Biochemist: The target is a Zunongwangia protein with an AraC/XylS-type helix-turn-helix domain, and the binder is a 70-residue minibinder.

Target sequence: MDKSEHSSSQLNYIDYGMALEYSRLLDKIMQREKFYLIQNLKIDEISKHLMLTSKELDYILQKAKRKSFNQYLDDLRVTEVKEMINIPEYENCDLECLAESCGFSNFNDFESALCRVYNTNPQEFREQFIEQDV

Starting binder: MSREEEREELREKIEEDKADLDALERIAERVAEENPPDKEDRLRTLEEIVEIMEEIREEAEELREEEERL

Folding the sequences together gives this model.
């Protein structure tokens, strides 16, 4: 039987409004610096950047976005893959290569994020997003 | 895309920029007023927030100028 641990009582000062505010700051930092492209990025590297503990950042992501840190990163990474697939320089790069370039350390995580964000698989992905040039 | 749709998209981006600026200002005020674990980290964080806010202000100004041209 699994042990149950709760430590969220120390986080009462982070209400929903504050979680949303930090979520916006986090989004802007990620858009600006693209830290999600770093393979094996750990939550404490980002939480320290924001003057937060890892528990505070995880709590913020759960409250504001309903995502774990790794899900948050992978969702940003897969969006970056979508943007790169349409750049002529990357037309001949296979999806495993593109996924690695965008911070995925294994292809299974990329497949999972594709399914979660775009409800698709790697085989259909190129057709779905390249051929829709309107 | 019609001009009406383009104007509405610009207005939506401008409103999002305003919301982002408000959120960042509130965080900056908290960071400046609180007693964080490290004063050097506080200064670095405040500088980064100010830089991001300036970038958002520049974007909003560009969007408003584009909206006026439509």
């Amino acid at each position: 039987m699994d042990k149950s641990e709760h430590s969220s009582s120390q986080l009462n000062y982070i209400d929903y409004g504050m979680a949303l505010e930090y979520s916006r700051l986090l989004d802007k930092i990620m858009q600006r610096e693209k830290f999600y492209l770093i393979q094996n990025l750990k939550i404490d590297e980002i939480s320290k950047h924001l003057m937060l503990t890892s528990k505070e950042l995880d709590y913020i992501l759960q409250k504001a976005k309903r995502k774990s840190f790794n899900q948050y990163l992978d969702d940003l990474r897969v969006t970056e893959v979508k943007e790169m697939i349409n750049i002529p320089e990357y037309e001949n790069c296979d999806l495993e290569c593109l996924a690695e370039s965008c911070g995925f350390s294994n292809f299974n995580d990329f497949e999972s994020a594709l399914c979660r964000v775009y409800n698709t698989n790697p085989q259909e992905f190129r057709e779905q997003f390249i051929e829709q040039d309107v | 895309m019609s001009r009406e749709e383009e104007r509405e998209e610009l207005r939506e981006k401008i409103e999002e920029d305003k919301a982002d600026l408000d959120a960042l200002e509130r965080i900056a005020e908290r960071v400046a007023e609180e007693n964080p674990p490290d004063k050097e980290d506080r200064l670095r964080t405040l500088e980064e927030i100010v830089e991001i806010m300036e970038e958002i202000r520049e974007e909003a100004e560009e969007l408003r100028e584009e909206e006026e041209r439509l």

Where is the site?

Structural biologist: Mostly on helices. Target M18, L20, Y22, L25, I29 and L50, with M51 in a loop, offer hydrophobic surface, while E21, R24, K28, R32, E33, K48 and H49 add charged and polar groups. The binder meets them with two helices and the connecting loop. All structures and changes in binding here are computed, not measured.

Biochemist: Each trial is compared with the best design so far, the reference. Would you keep the first substitution, V50A, or drop it?

Structural biologist: Keep it; predicted binding improves. Neither valine nor alanine at this spot in binder helix 2 touches the target steadily, so contacts don't explain the gain. Alanine's liking for helices may help. V50A joins the reference.

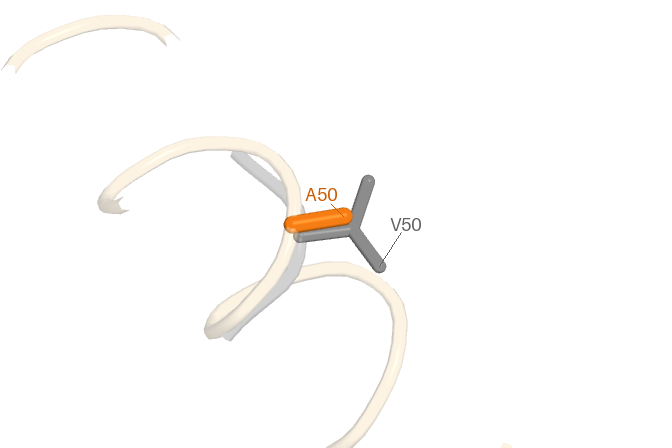
V50A, with no target residue near enough to draw; close-ups show old side chains in gray, new ones in orange and target residues in blue. In every panel, a dashed line is a polar contact in that particular model; the discussion ignores those that don't recur across predictions.

Biochemist: Is V31Y, in helix 1, tolerated without loss of affinity?

Structural biologist: No, predicted affinity falls sharply. Binder V31 has no lasting target contact in this reference, and the tyrosine variant cannot be placed reliably on the target. The ring may be too bulky, but that is a guess.

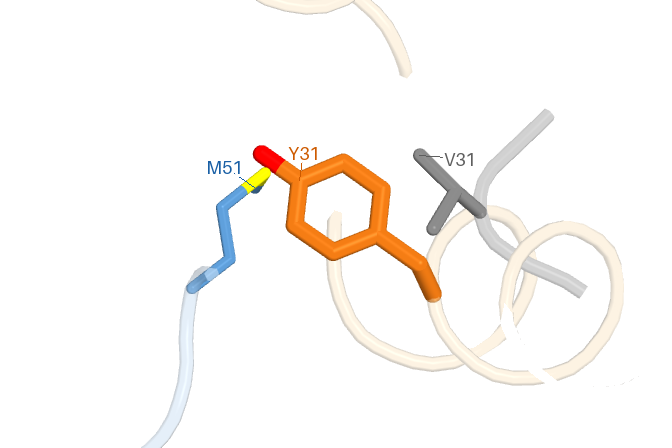
V31Y laid onto the earlier design's pose, with target M51.

Biochemist: Does R26K bind more tightly or more loosely than the reference?

Structural biologist: More tightly, by prediction, so it stays. On helix 1, lysine packs against target E21 and forms a salt bridge with it, just as arginine does. Both suit an acidic partner, and the contacts don't show why lysine does better.

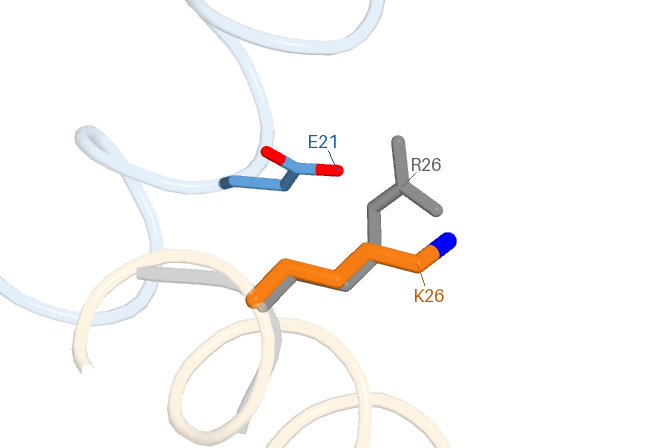
R26K beside target E21.

Biochemist: Good or bad for binding: E16D, I49V and I52W together?

Structural biologist: Very bad, in the model. In the reference, E16 on helix 1 forms a salt bridge with target R24; on helix 2, I49 rests on target L25, and I52 on target K28 and R32. The variant has no dependable bound arrangement. Shorter side chains might fall short of their partners, or tryptophan might crowd its neighbors, but no one substitution can be blamed.

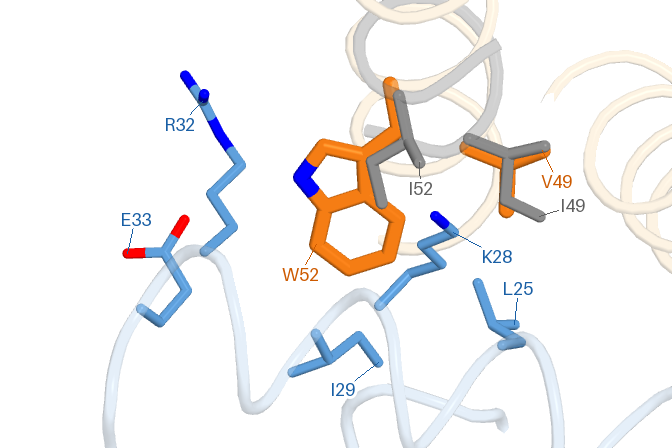
I52W and I49V with target L25, K28, I29, R32 and E33.

Biochemist: What's the likely effect of A19L?

Structural biologist: A large predicted loss. Binder A19, on helix 1, only grazes target R24. Leucine could in principle reach further along that side chain, yet the complex becomes uncertain, and the contacts offer no reason.

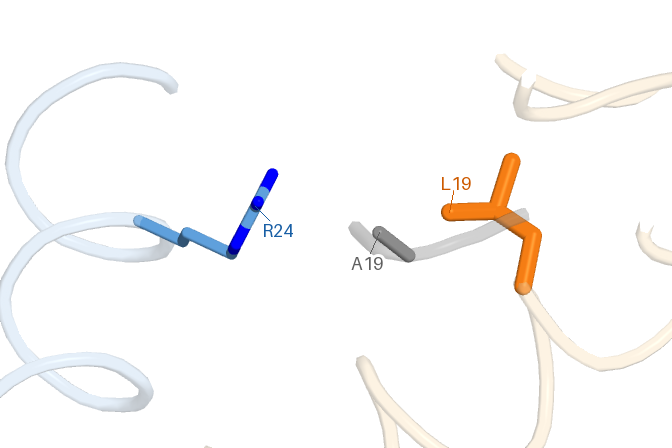
A19L overlaid on the earlier design's pose, near target R24.

Biochemist: Keep or drop D38R?

Structural biologist: Drop it; computed binding suffers badly. D38 sits in the binder's loop without a stable target contact, and with arginine no convincing complex emerges. Reversing the charge could disturb the loop or the start of helix 2, though the contacts cannot confirm that.

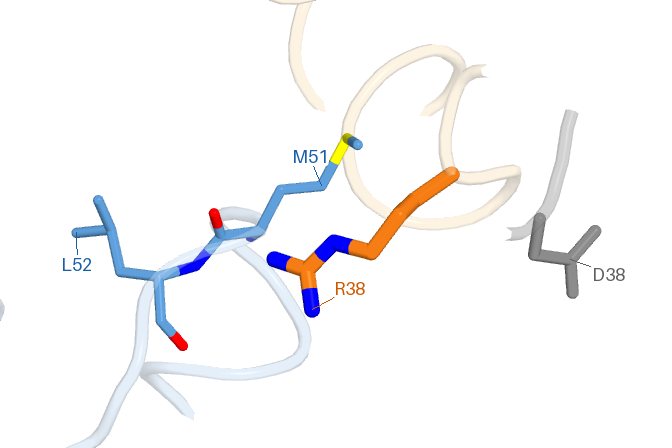
D38R placed on the earlier design's pose, with target M51 and L52.

Biochemist: Is V31Y tolerated now that the reference carries R26K?

Structural biologist: No, the expected loss is again large. Here binder V31 brushes target M51, and tyrosine again leaves the binder's position unresolved. The same outcome in both backgrounds suggests that this part of helix 1 accommodates a compact side chain more easily.

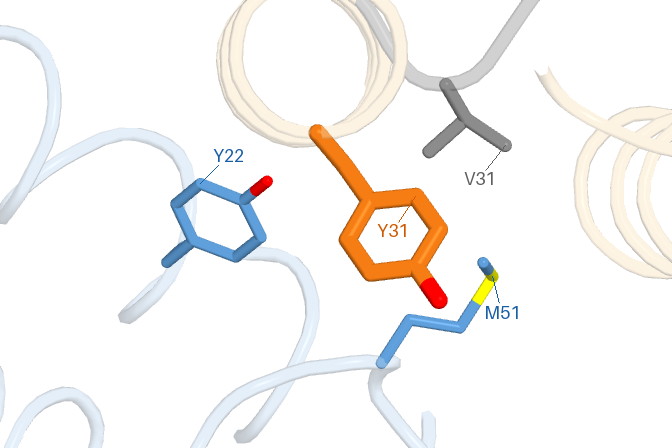
V31Y superposed on the earlier design's pose, with target Y22 and M51.

Biochemist: Tighter or looser with L24V?

Structural biologist: Much looser, the prediction says. Binder L24, on helix 1, packs against target L25, while the valine variant has no trustworthy placement. Valine is shorter and may fail to reach across this hydrophobic contact.

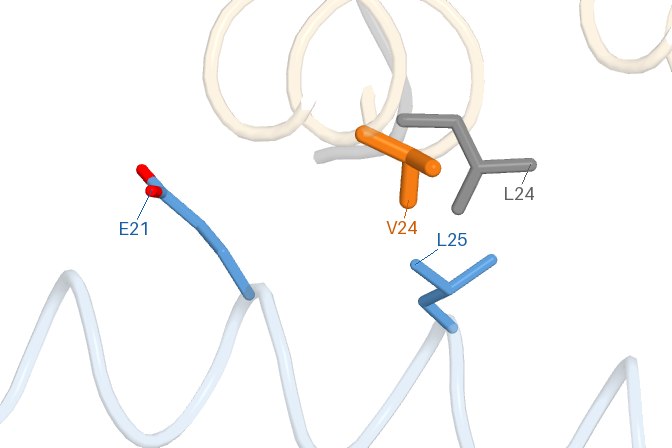
L24V laid onto the earlier design's pose, facing target E21 and L25.

Biochemist: Is R42Y good or bad for binding?

Structural biologist: Predicted to be very bad. R42, early in binder helix 2, makes only glancing contact with target M51. Aromatic rings often pair well with methionine, but this variant yields no clear binding mode. So light a contact hardly accounts for the loss.

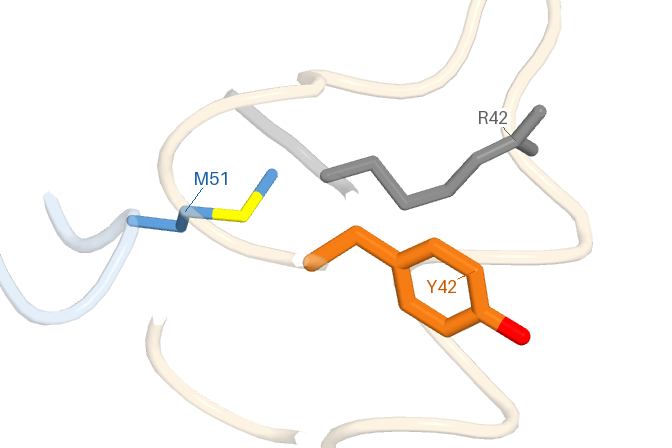
R42Y overlaid on the earlier design's pose, beside target M51.

Biochemist: What should we expect from T45A?

Structural biologist: A steep drop in modelled binding. Binder T45, on helix 2, lies against target M51; with alanine, the model cannot settle on a complex. Alanine lacks threonine's methyl and hydroxyl, so it probably offers too little to this part of the target.

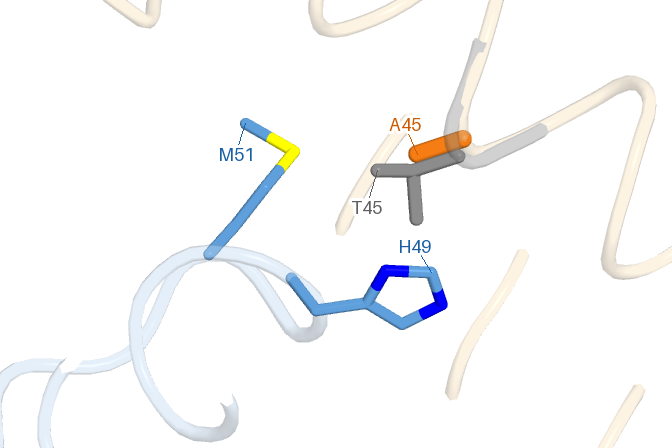
T45A placed on the earlier design's pose, with target H49 and M51.

Biochemist: Would you keep R42I?

Structural biologist: I'd drop it; predicted binding is far weaker. The arginine's faint touch on target M51 gives way to an uncertain complex, as with tyrosine. Both replacements remove a long, positive side chain, which may matter to the binder's own structure.

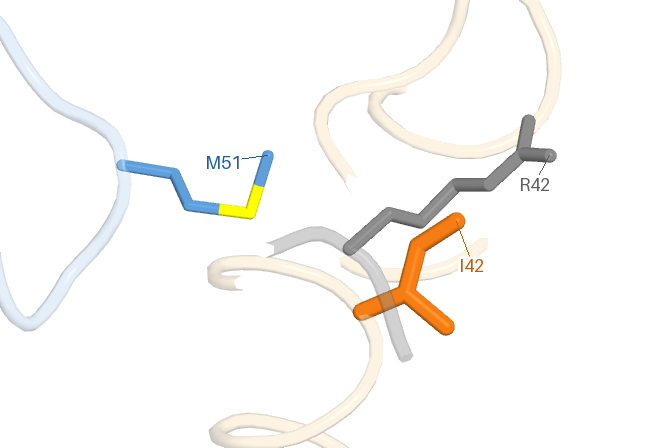
R42I superposed on the earlier design's pose, near target M51.

Biochemist: Does affinity survive E16K intact?

Structural biologist: No, computed affinity declines. Binder E16 forms a salt bridge with target R24, whereas lysine puts a positive charge near both R24 and K28 of the target. Repulsion replacing attraction is the likely cause. Binder E48 also stops packing on target H49.

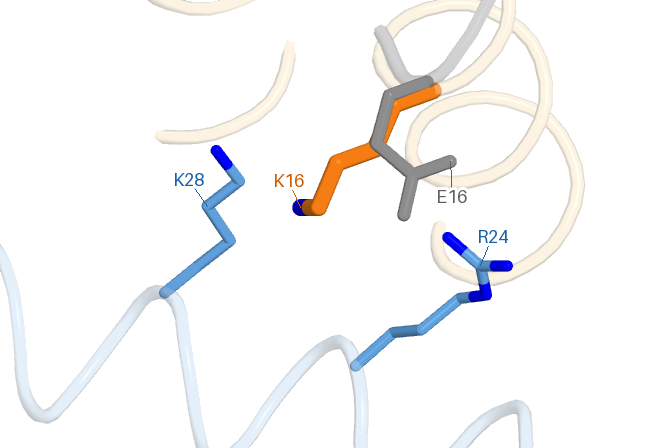
E16K with target R24 and K28.

Biochemist: Does I27V tighten or loosen binding?

Structural biologist: It tightens predicted binding and enters the reference. Valine on helix 1 keeps isoleucine's contacts with target E21, Y22 and L25, and binder T45 gains a hydrogen bond to the backbone of target H49. Trimming one carbon may let the binder seat more snugly.

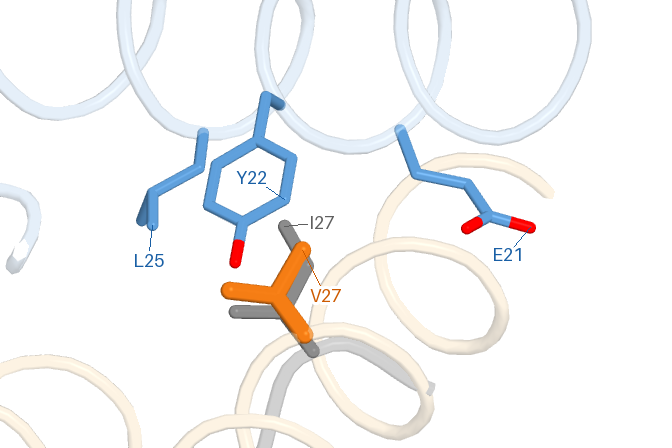
I27V against target E21, Y22 and L25.

Biochemist: I56T: good or bad?

Structural biologist: Bad, as modelled. Binder I56, on helix 2, packs against target K28, which threonine scarcely reaches. Lysine has a long hydrocarbon stem beneath its charge, and a smaller, more polar partner presumably covers it less well.

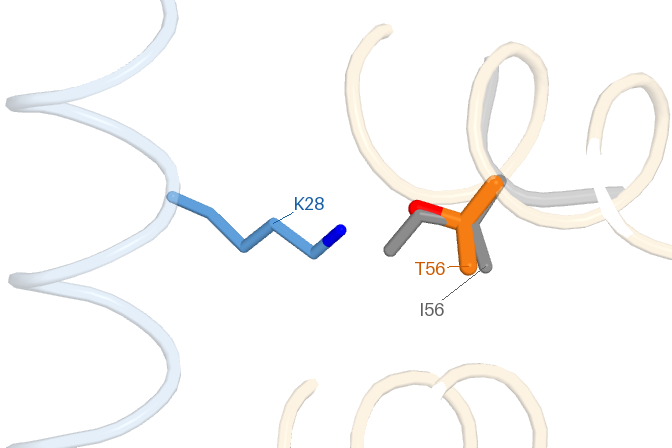
I56T beside target K28.

Biochemist: What is L24W likely to do?

Structural biologist: Cause a large loss in predicted binding. Leucine packs on target L25, but tryptophan leaves no credible docked structure. With valine also faring poorly, the position seems to have a size window that the double ring may exceed.

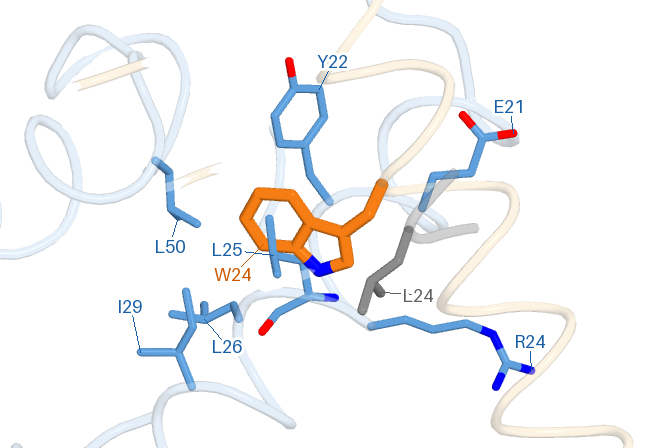
L24W laid onto the earlier design's pose, among target E21, Y22, R24, L25, L26, I29 and L50.

Biochemist: Keep or drop D41Q?

Structural biologist: Drop it; binding is expected to suffer greatly. Binder D41, early in helix 2, packs against target M51, and the glutamine variant's placement is in doubt. The longer polar side chain may fit poorly there, though the contacts don't establish that.

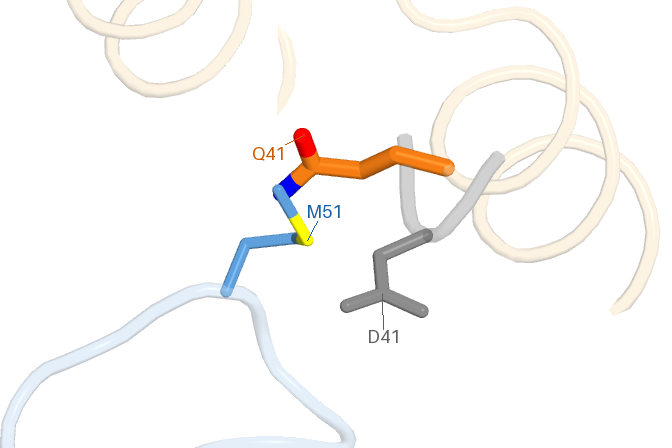
D41Q overlaid on the earlier design's pose, next to target M51.

Biochemist: Are A19F, L24F and D41V tolerated together?

Structural biologist: Yes, and predicted affinity even improves, so they are kept. Where alanine only grazes target R24, F19 packs on target L20 and R24. F24 retains leucine's contact with target L25 and adds R24 and K28. V41 packs on target M51, as aspartate does, and binder E34 now joins it. Meanwhile, binder E16 loses its salt bridge to target R24, and binder D20 loses both packing and its salt bridge with target K28.

The added packing plausibly outweighs those losses: flat rings suit the stems of arginine and lysine, and valine suits methionine. None of the substitutions is tested alone, so none takes the credit. Still, the earlier losses at these positions evidently don't rule out every replacement.

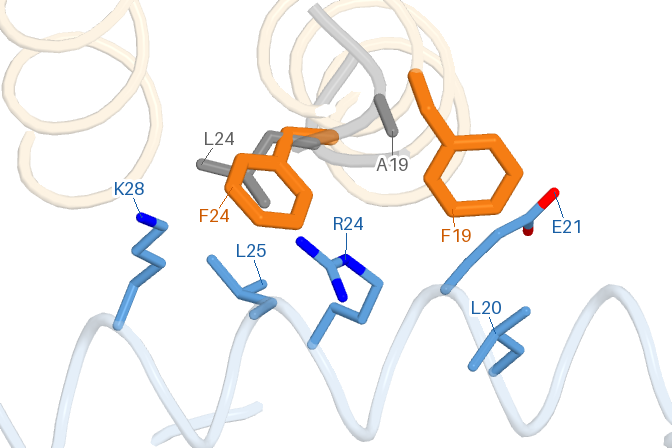
L24F and A19F with target L20, E21, R24, L25 and K28.

Biochemist: Which design is best overall?

Structural biologist: That one, carrying A19F, L24F, R26K, I27V, D41V and V50A. Its predicted binding is far better than the starting design's, and its interface is modelled with confidence.

Final binder: MSREEEREELREKIEEDKFDLDAFEKVAERVAEENPPDKEVRLRTLEEIAEIMEEIREEAEELREEEERL

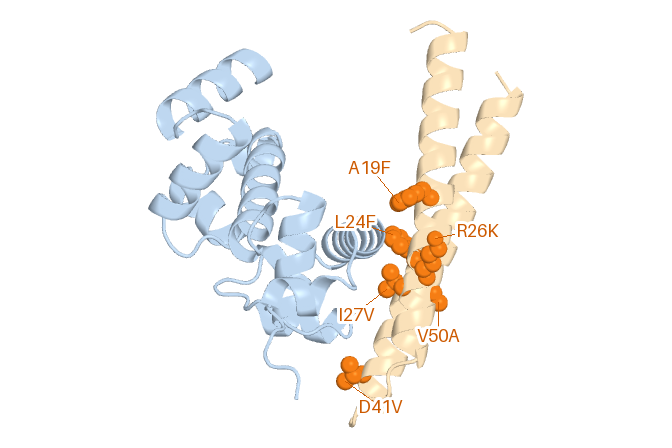
The final complex, with the target in pale blue, the binder in pale orange and side chains that differ from the start as orange spheres.

Biochemist: What does this target want from a binder?

Structural biologist: The predictions favor well-fitted hydrophobic packing with complementary charges around it. Binder F24, V27 and I49 cover target L25, while F19 covers target L20 and R24, and I52 lies along target K28 and R32. Position 27 prefers valine to isoleucine, and 56 isoleucine to threonine. Binder V31, E34, P36, V41, R42 and T45 surround target M51, with T45 also hydrogen-bonding to the target's H49 backbone and binder E48 to H49.

Positive K26 and R30 on the binder pair with target E21. Acidic D20 pairs with target R24, and acidic E51 and E55 with target R32.

The predictions argue against lysine at binder position 16, valine or tryptophan at 24, tyrosine at 31, and alanine at 45. They also disfavor A19L, D41Q, D38R and hydrophobic replacements for R42, so a residue with little target contact is not necessarily free to change.